User: The target is a recombinase family protein from Bacteroidota, and the binder is a 76-residue minibinder.

Target sequence: MKIGYARVSTQDQNLELQIEALMKFGCEEIFKEKKSAVKERPELEKMLMHLRSGDVVVVWKLDRLGRSLKHLIDLVTGFREKNVEFVSLNDSIDTTTIQGRLSF

Starting binder sequence: SAFKKVYKQLFKLLRKYASRKLREARKSKKRSKRKIRTLKMVLRGLSKGEKYIEKNPVSARAIRDFLLYQLSLIDQ

The predicted pose of the binder on its target:
């Protein structure tokens, strides 16, 4: 299942564009975090509780996913261990595509 | 693999962070030589670690532990 996560930063008021991009990519559920959620991320925690092997986590940008560099490192490396794929639309990262899977 | 791009981005973010901290340490009036040396070691370690991961199979746990260790040195 494709699961989207969107968070508005203090300078990014375009939550609607993030949601539209996630929907266009095919996200079946989208967890929306308010910009005021700096340290506490209840929607992120709910999303993580829904994750199953084979799911795809989709975000607008990689740095929108975590509270800190430590948290981001933990989440992303954990996805690999849980057999969860990852897509970041604005960073051109997609572990599900043929190009993203090829090694040369 | 596809996750190599994700790991590369994590290395890039840490390099940016370490570089900023190094720049700040060099401009500080106290100018700690130990802190500057440590940050230089972190930047070299990140470069060597990224090259190693491109050539060798490494578990996600090993990558996580390496990056978290480097981050702890930046923040000490």
């Amino acid at each position: 299942m494709k699961i989207g996560y969107a968070r508005v930063s203090t300078q990014d008021q375009n939550l609607e564009l993030q949601i539209e991009a996630l929907m266009k990519f095919g996200c079946e559920e989208i967890f929306k975090e308010k910009k005021s959620a700096v340290k506490e991320r209840p929607e992120l925690e709910k999303m993580l509780m829904h994750l199953r092997s084979g799911d795809v986590v989709v975000v607008w940008k990689l740095d929108r996913l975590g509270r800190s560099l430590k948290h981001l490192i933990d989440l992303v490396t954990g996805f690999r261990e849980k057999n969860v794929e990852f897509v970041s639309l604005n960073d051109s990262i997609d572990t599900t595509t043929i190009q993203g899977r090829l090694s040369f | 693999s596809a996750f190599k791009k994700v790991y590369k981005q994590l290395f890039k973010l840490l390099r940016k962070y370490a570089s900023r901290k190094l720049r700040e340490a060099r401009k500080s009036k106290k100018r700690s030589k130990r802190k500057i040396r440590t940050l230089k070691m972190v930047l070299r370690g990140l470069s060597k670690g990224e090259k190693y991961i491109e050539k060798n199979p490494v578990s996600a746990r090993a990558i996580r532990d390496f990056l978290l260790y480097q981050l702890s040195l930046i923040d000490q």

Where do they meet?

Reply: The site is a largely helical surface, where the target's hydrophobic L62, L69, L72, I73, V76, F86 and I93 lie beside its polar K70, D74, T77, R80 and T95. The binder covers it with helices 1 and 3. Every structure and binding effect discussed here is a computational prediction, not a measurement.

User: Does the F3W variant weaken or strengthen the binder's association with the target?

Reply: It is predicted to strengthen it, and becomes the current lead. Near the start of helix 1, F3 rests against target R80 and T95. Tryptophan keeps both, reaches target F79 and F86, and forms a backbone hydrogen bond with target G100. Binder A2 also gains a backbone bond to target Q99. The larger ring probably fills this partly aromatic patch more completely.

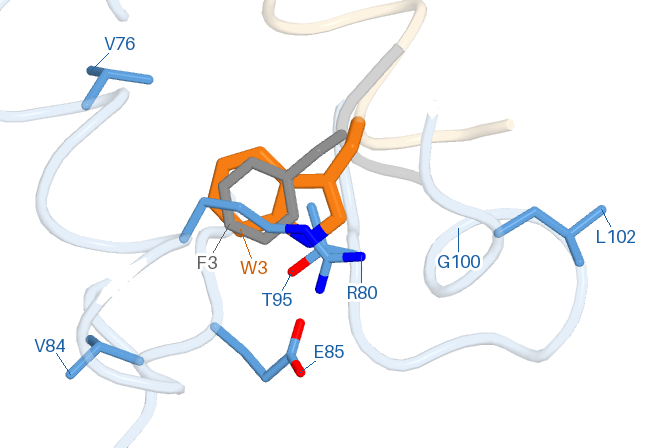
F3W is shown with the old side chain in gray, the new one in orange, and target residues including R80, T95 and G100 in blue. Each close-up shows one of several predicted models, with close polar atoms joined by dashes; only those that persist from model to model count as bonds in the text.

User: Is the interaction likely to be reinforced by A2Y?

Reply: No, it is predicted to stay about as it is, so the current lead stands. In helix 1, A2 touches target T95 and G100 and bonds to Q99, whereas tyrosine lies against target V87 in a shifted pose. Binder W3 gains target V76 and E85 but loses T95, while binder V6 and Q9 lose packing. The gains and losses may cancel.

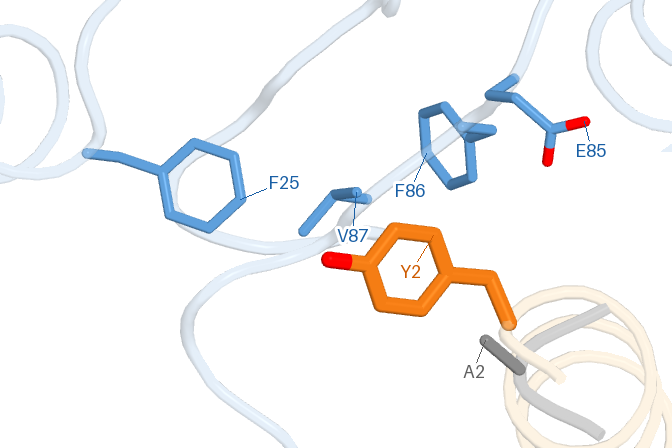
A2Y is shown near target E85, F86 and V87, with the old binder laid onto the new pose.

User: Give me a call on A2W+L10N+I53V: keep, cut, or indifferent?

Reply: Cut; predicted binding is far worse. The variant cannot be placed reliably, so its contacts are unknown. In the current lead, A2 sits by target T95, L10 in helix 1 meets target L72, and I53 in helix 2 grazes target F104. Putting polar asparagine against a hydrophobic surface is a plausible cost, but no substitution is tested alone here.

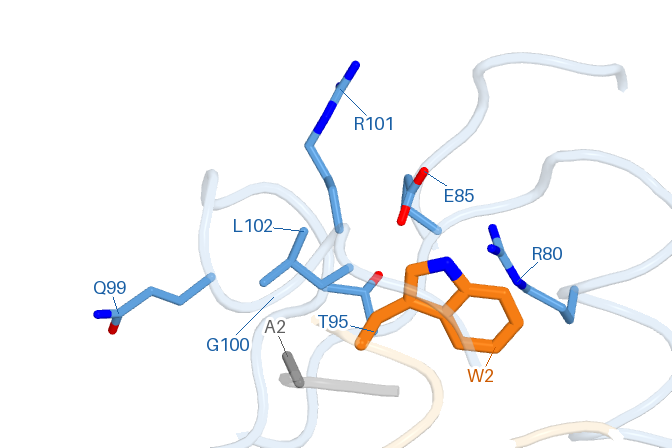
A2W is shown near target T95, Q99 and G100, with the variant laid onto the earlier design's pose.

User: Does Q9Y make the binder stick better to the target?

Reply: No, modelled binding stays roughly where it was, and Q9 remains. This helix 1 glutamine touches target L62, and tyrosine extends to target D91 and I93 as well. However, binder A2 loses its bond to target Q99 and binder R64 leaves target I73, which may offset the broader contact.

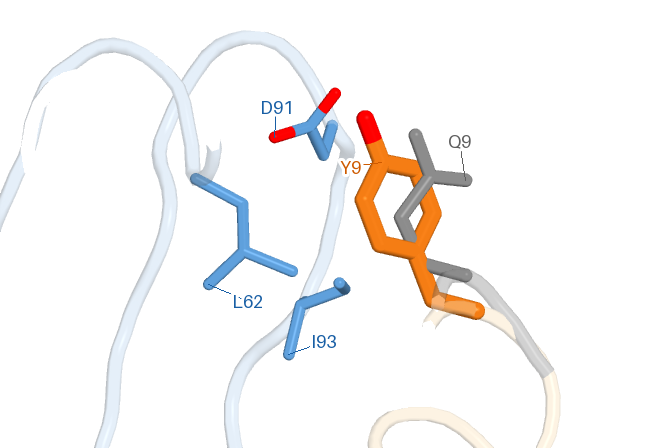
Q9Y is shown beside target L62, D91 and I93.

User: S1Q+A2G+K4P would impair recognition of the target. True?

Reply: Not true; predicted recognition stays steady, and the current lead is unchanged. At the binder's N-terminus, S1 and A2 both make backbone bonds to target Q99, while Q1 and G2 only brush the surface. P4 touches target F104 as K4 does. New hydrogen bonds, from binder W3 to target E85 and from binder K5 to the backbone of target D91, may compensate.

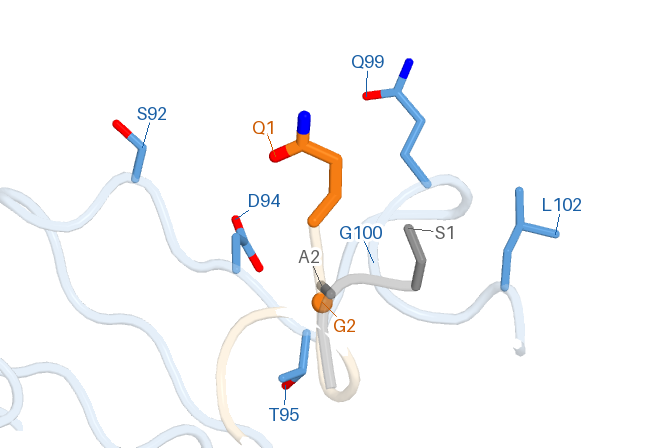
A2G and S1Q are shown near target S92, T95, Q99 and G100.

User: Does V6G+R61K+R64S weaken or strengthen the association?

Reply: It weakens it greatly in the prediction, and is dropped. V6 in helix 1 nestles against target V76 and I93, but glycine has no side chain to fill that space. In helix 3, K61 loses the arginine's faint contact with target E81, and S64 keeps target T77 but loses I73. The pose also shifts. Lost packing on both helices is a likely cause, though the contributions cannot be separated.

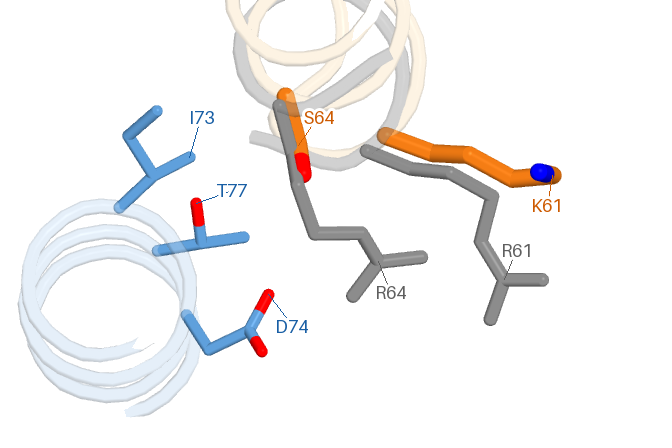
R64S and R61K are shown with target I73, D74 and T77, with the old binder laid onto the new pose.

User: Is I53L+V58I+I63L likely to reinforce the interaction?

Reply: No, it is expected to leave it much as it is, and is not carried forward. Binder I53 in helix 2 and V58 in the following loop skim target F104, and I63 in helix 3 rests on it. None of the replacements holds a steady target contact, which suggests that these contacts contribute little.

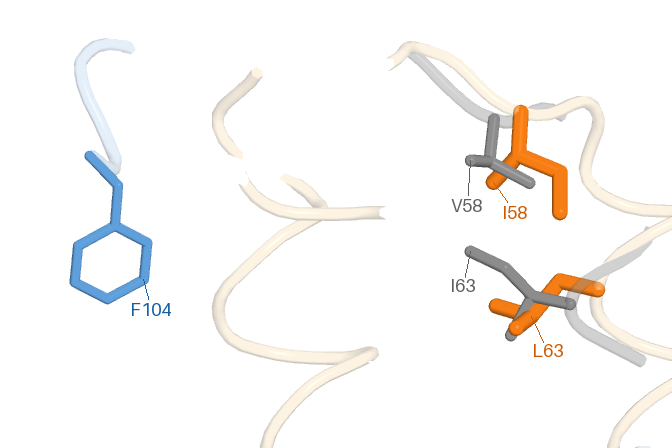
I63L and V58I are shown with target F104.

User: Keep, cut, or indifferent on S1N+A2G+L14V?

Reply: Keep; predicted binding improves, and this becomes the current lead, with W3 retained. N1 and G2 give up the backbone bonds to target Q99, while V14 in helix 1 meets target L69 as leucine does. Binder W3 gains a hydrogen bond to target E85, and binder V6 loses its packing against target I93. The earlier variant containing A2G gains that same bond without improving, so the contacts do not settle which substitution helps.

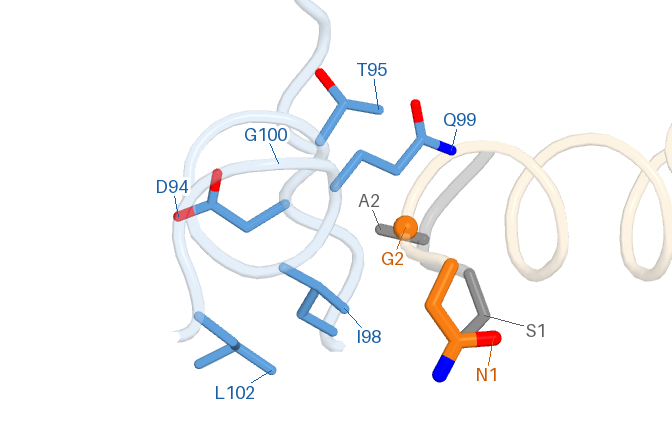
A2G and S1N are shown near target D94, T95 and Q99.

User: Does R61H+R64D+L71F make the binder stick better?

Reply: No, it makes computed binding far worse, and is discarded. No dependable pose emerges. In the current lead's helix 3, R61 grazes target E81, R64 lies along target I73 and T77, and L71 meets target L69 and K70. Aspartate could be repelled by target D74, and phenylalanine could fit poorly, but both explanations are inferences.

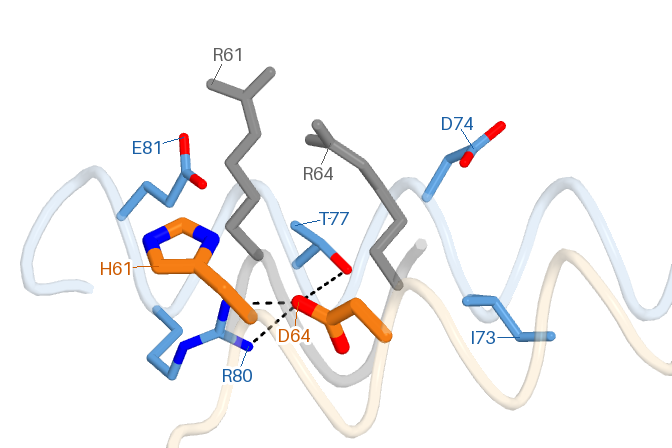
R64D and R61H are shown with target I73, D74, T77 and E81.

User: On this current lead, Q9Y would impair recognition. True?

Reply: Not true; recognition is again predicted to hold steady, so glutamine stays. Binder Q9 now touches target L62 and I93, and tyrosine adds target D91. With similar outcomes in both backgrounds, the aromatic ring seems to be accommodated without offering any advantage.

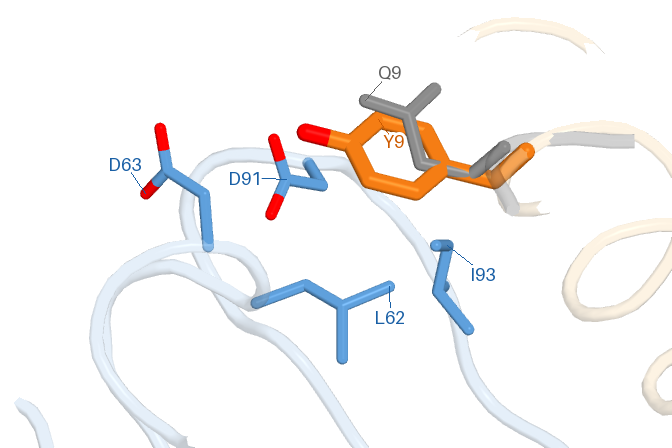
Q9Y is shown among target L62, D63, D91 and I93.

User: Does Y17H weaken or strengthen the association?

Reply: It does neither in the prediction, and Y17 is retained. Both rings at this helix 1 position lean on target L69, and binder V6 regains its packing against target I93. The smaller, more polar histidine apparently covers the leucine well enough.

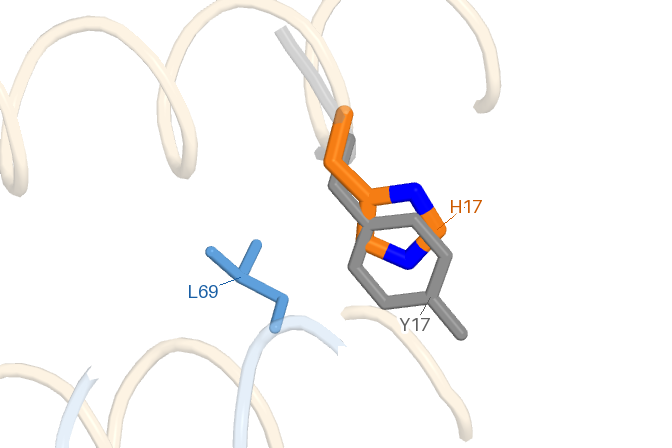
Y17H is shown next to target L69.

User: Is the interaction likely to be reinforced by G2M+W3M+Q9I?

Reply: No, it is predicted to be severely undermined, so the current lead stands. Within helix 1, M2 finds no stable contact, and I9 touches target L62 and I93 just as glutamine does. M3 keeps target R80 and T95 but loses F79 and the hydrogen bond to E85. Binder K5 also loses its bond to the backbone of target S92. Removing the tryptophan ring is the likeliest cause, given the F3W result, although this variant does not isolate it.

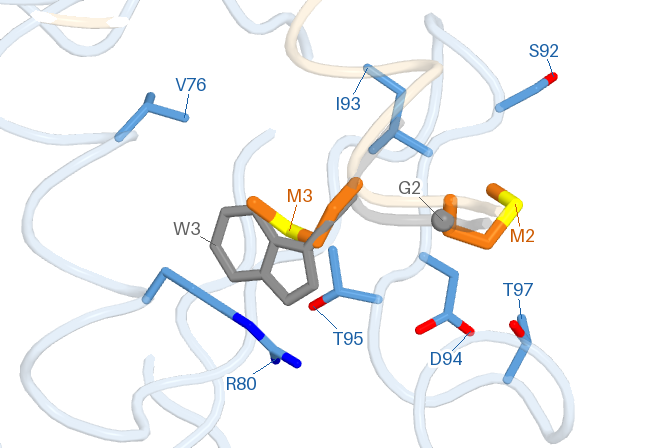
W3M and G2M are shown near target R80, D94 and T95.

User: What is the call on L13Y: keep, cut, or indifferent?

Reply: Indifferent; modelled binding is flat, and leucine stays. L13 in helix 1 touches target L69, while tyrosine also reaches target L62, D63 and L72, and binder L10 picks up target I73. The contacts do not explain the lack of benefit; perhaps partly burying a hydroxyl offsets the added packing.

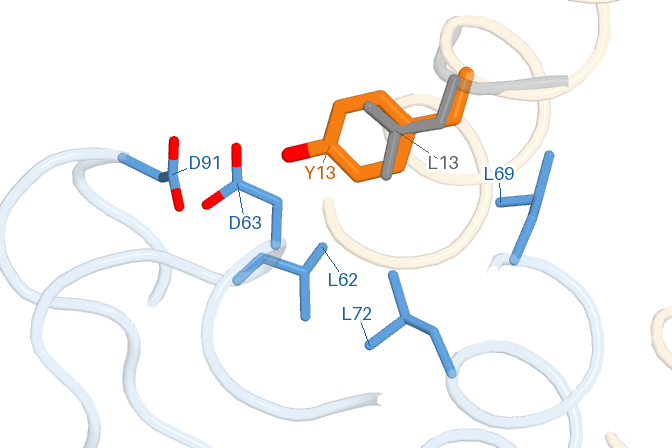
L13Y is shown among target L62, D63, L69 and L72.

User: Does the binder stick better with R61I+R64E+L68N?

Reply: No, predicted binding is worse, and these helix 3 substitutions are left behind. I61 only skims target R80. E64 hydrogen-bonds to target T77 and forms a salt bridge with target R80, and N68 keeps target K70. Both, however, lose the contact that R64 and L68 make with target I73. Uncovering that hydrophobic side chain may cost more than the new polar contacts return.

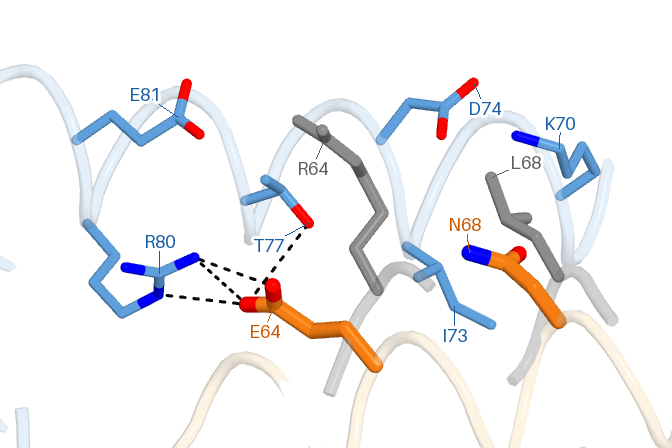
R64E and L68N are shown with target K70, I73, T77 and R80.

User: V14D would impair recognition of the target. True?

Reply: True; predicted recognition is badly impaired, so valine stays. V14 in helix 1 sits against target L69, which aspartate hardly reaches, and binder A60 loses target T77. Leucine and valine both offer a nonpolar surface here. A carboxylate probably pays to shed water and finds no compensating partner.

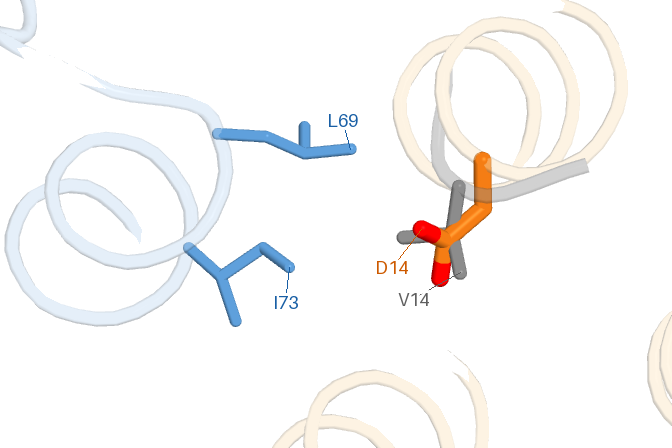
V14D is shown near target L69 and I73.

User: Does L68F weaken or strengthen the association?

Reply: Neither, by the prediction, and it is not adopted. L68 in helix 3 lies against target K70 and I73; phenylalanine keeps both and adds target D74. Elsewhere, binder L10 gains target I73 and binder I63 and R64 make new contacts with target T77, but binder L71 loses target L69. Either hydrophobic side chain seems adequate at position 68.

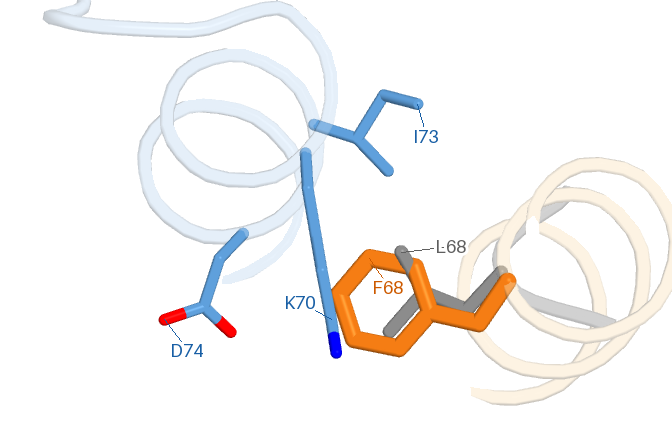
L68F is shown beside target K70, I73 and D74.

User: Is V6L likely to reinforce the interaction?

Reply: Yes, it is predicted to reinforce it, and this variant becomes the current lead. V6 in helix 1 only grazes target V76, F86, I93 and T95. Leucine, one carbon larger, settles against target L62, V76, F86 and I93, probably filling a hydrophobic hollow that valine leaves partly empty. Binder K5 and L10 gain packing against target S92 and I73 respectively, and binder Y7 gains a hydrogen bond to target R80.

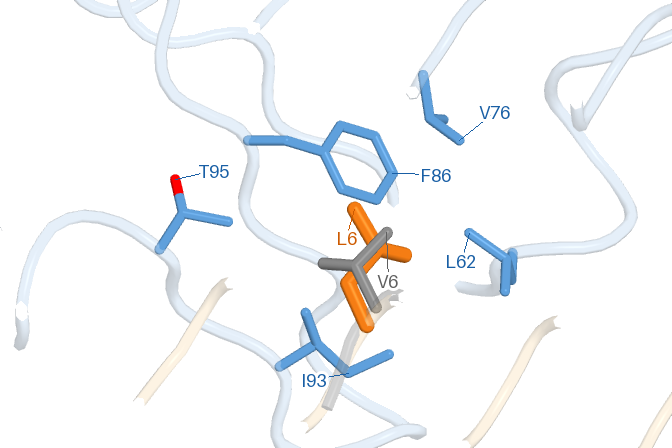
V6L is shown among target L62, V76, F86 and I93.

User: Give me a call on L10F+R61A+L71M: keep, cut, or indifferent?

Reply: Cut; computed binding worsens sharply. Each position keeps its partners: F10 meets target L72, I73 and V76, A61 grazes target E81, and M71 meets target L69 and K70. Binder R64 gains contacts with target D74 and T77, while binder K5 loses target I93 and binder Y7 loses its bond to target R80. The bulkier F10 might disturb the seating of helix 1, but the contacts do not explain so large a drop.

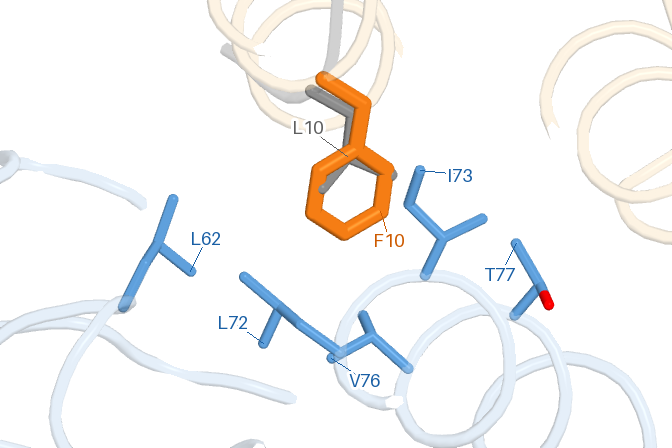
L10F is shown among target L72, I73 and V76.

User: Which design is best overall?

Reply: The one carrying S1N+A2G+F3W+V6L+L14V. It is predicted to bind far better than the starting binder, and its interface is modelled with confidence.

Final binder sequence: NGWKKLYKQLFKLVRKYASRKLREARKSKKRSKRKIRTLKMVLRGLSKGEKYIEKNPVSARAIRDFLLYQLSLIDQ

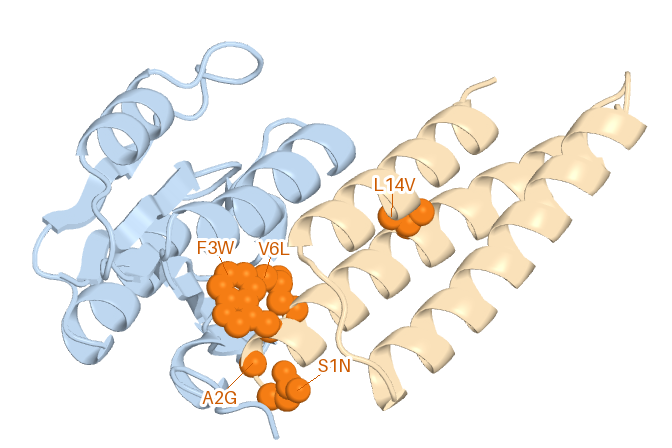
The whole final complex is shown with the target in pale blue, the binder in pale orange, and side chains that differ from the start as orange spheres.

User: What does this target want from a binder?

Reply: The predictions favor well-fitted hydrophobic side chains along helices 1 and 3, bordered by polar contacts. The clearest gains come from tryptophan at binder position 3, which lies against target F79 and R80 and can hydrogen-bond to E85, and leucine at position 6, which fits among target L62, V76, F86 and I93. Position 14 should stay nonpolar against target L69, where aspartate is strongly disfavored.

Evidence from combined substitutions, which is less certain, favors keeping binder L10, L68 and L71 over the target helix running from L69 to V76, although phenylalanine is tolerated at 68. It also favors binder R64, which covers target I73 and T77 and forms a salt bridge with D74 in the final design.

Tyrosine at binder position 2, 9 or 13 brings no predicted gain, and position 17 accepts histidine. The changes to avoid are those seen in variants with weaker predicted binding: removing the ring at 3 or the side chain at 6, placing asparagine or phenylalanine at 10, making 14 or 68 polar, and replacing R64 with a short or acidic residue.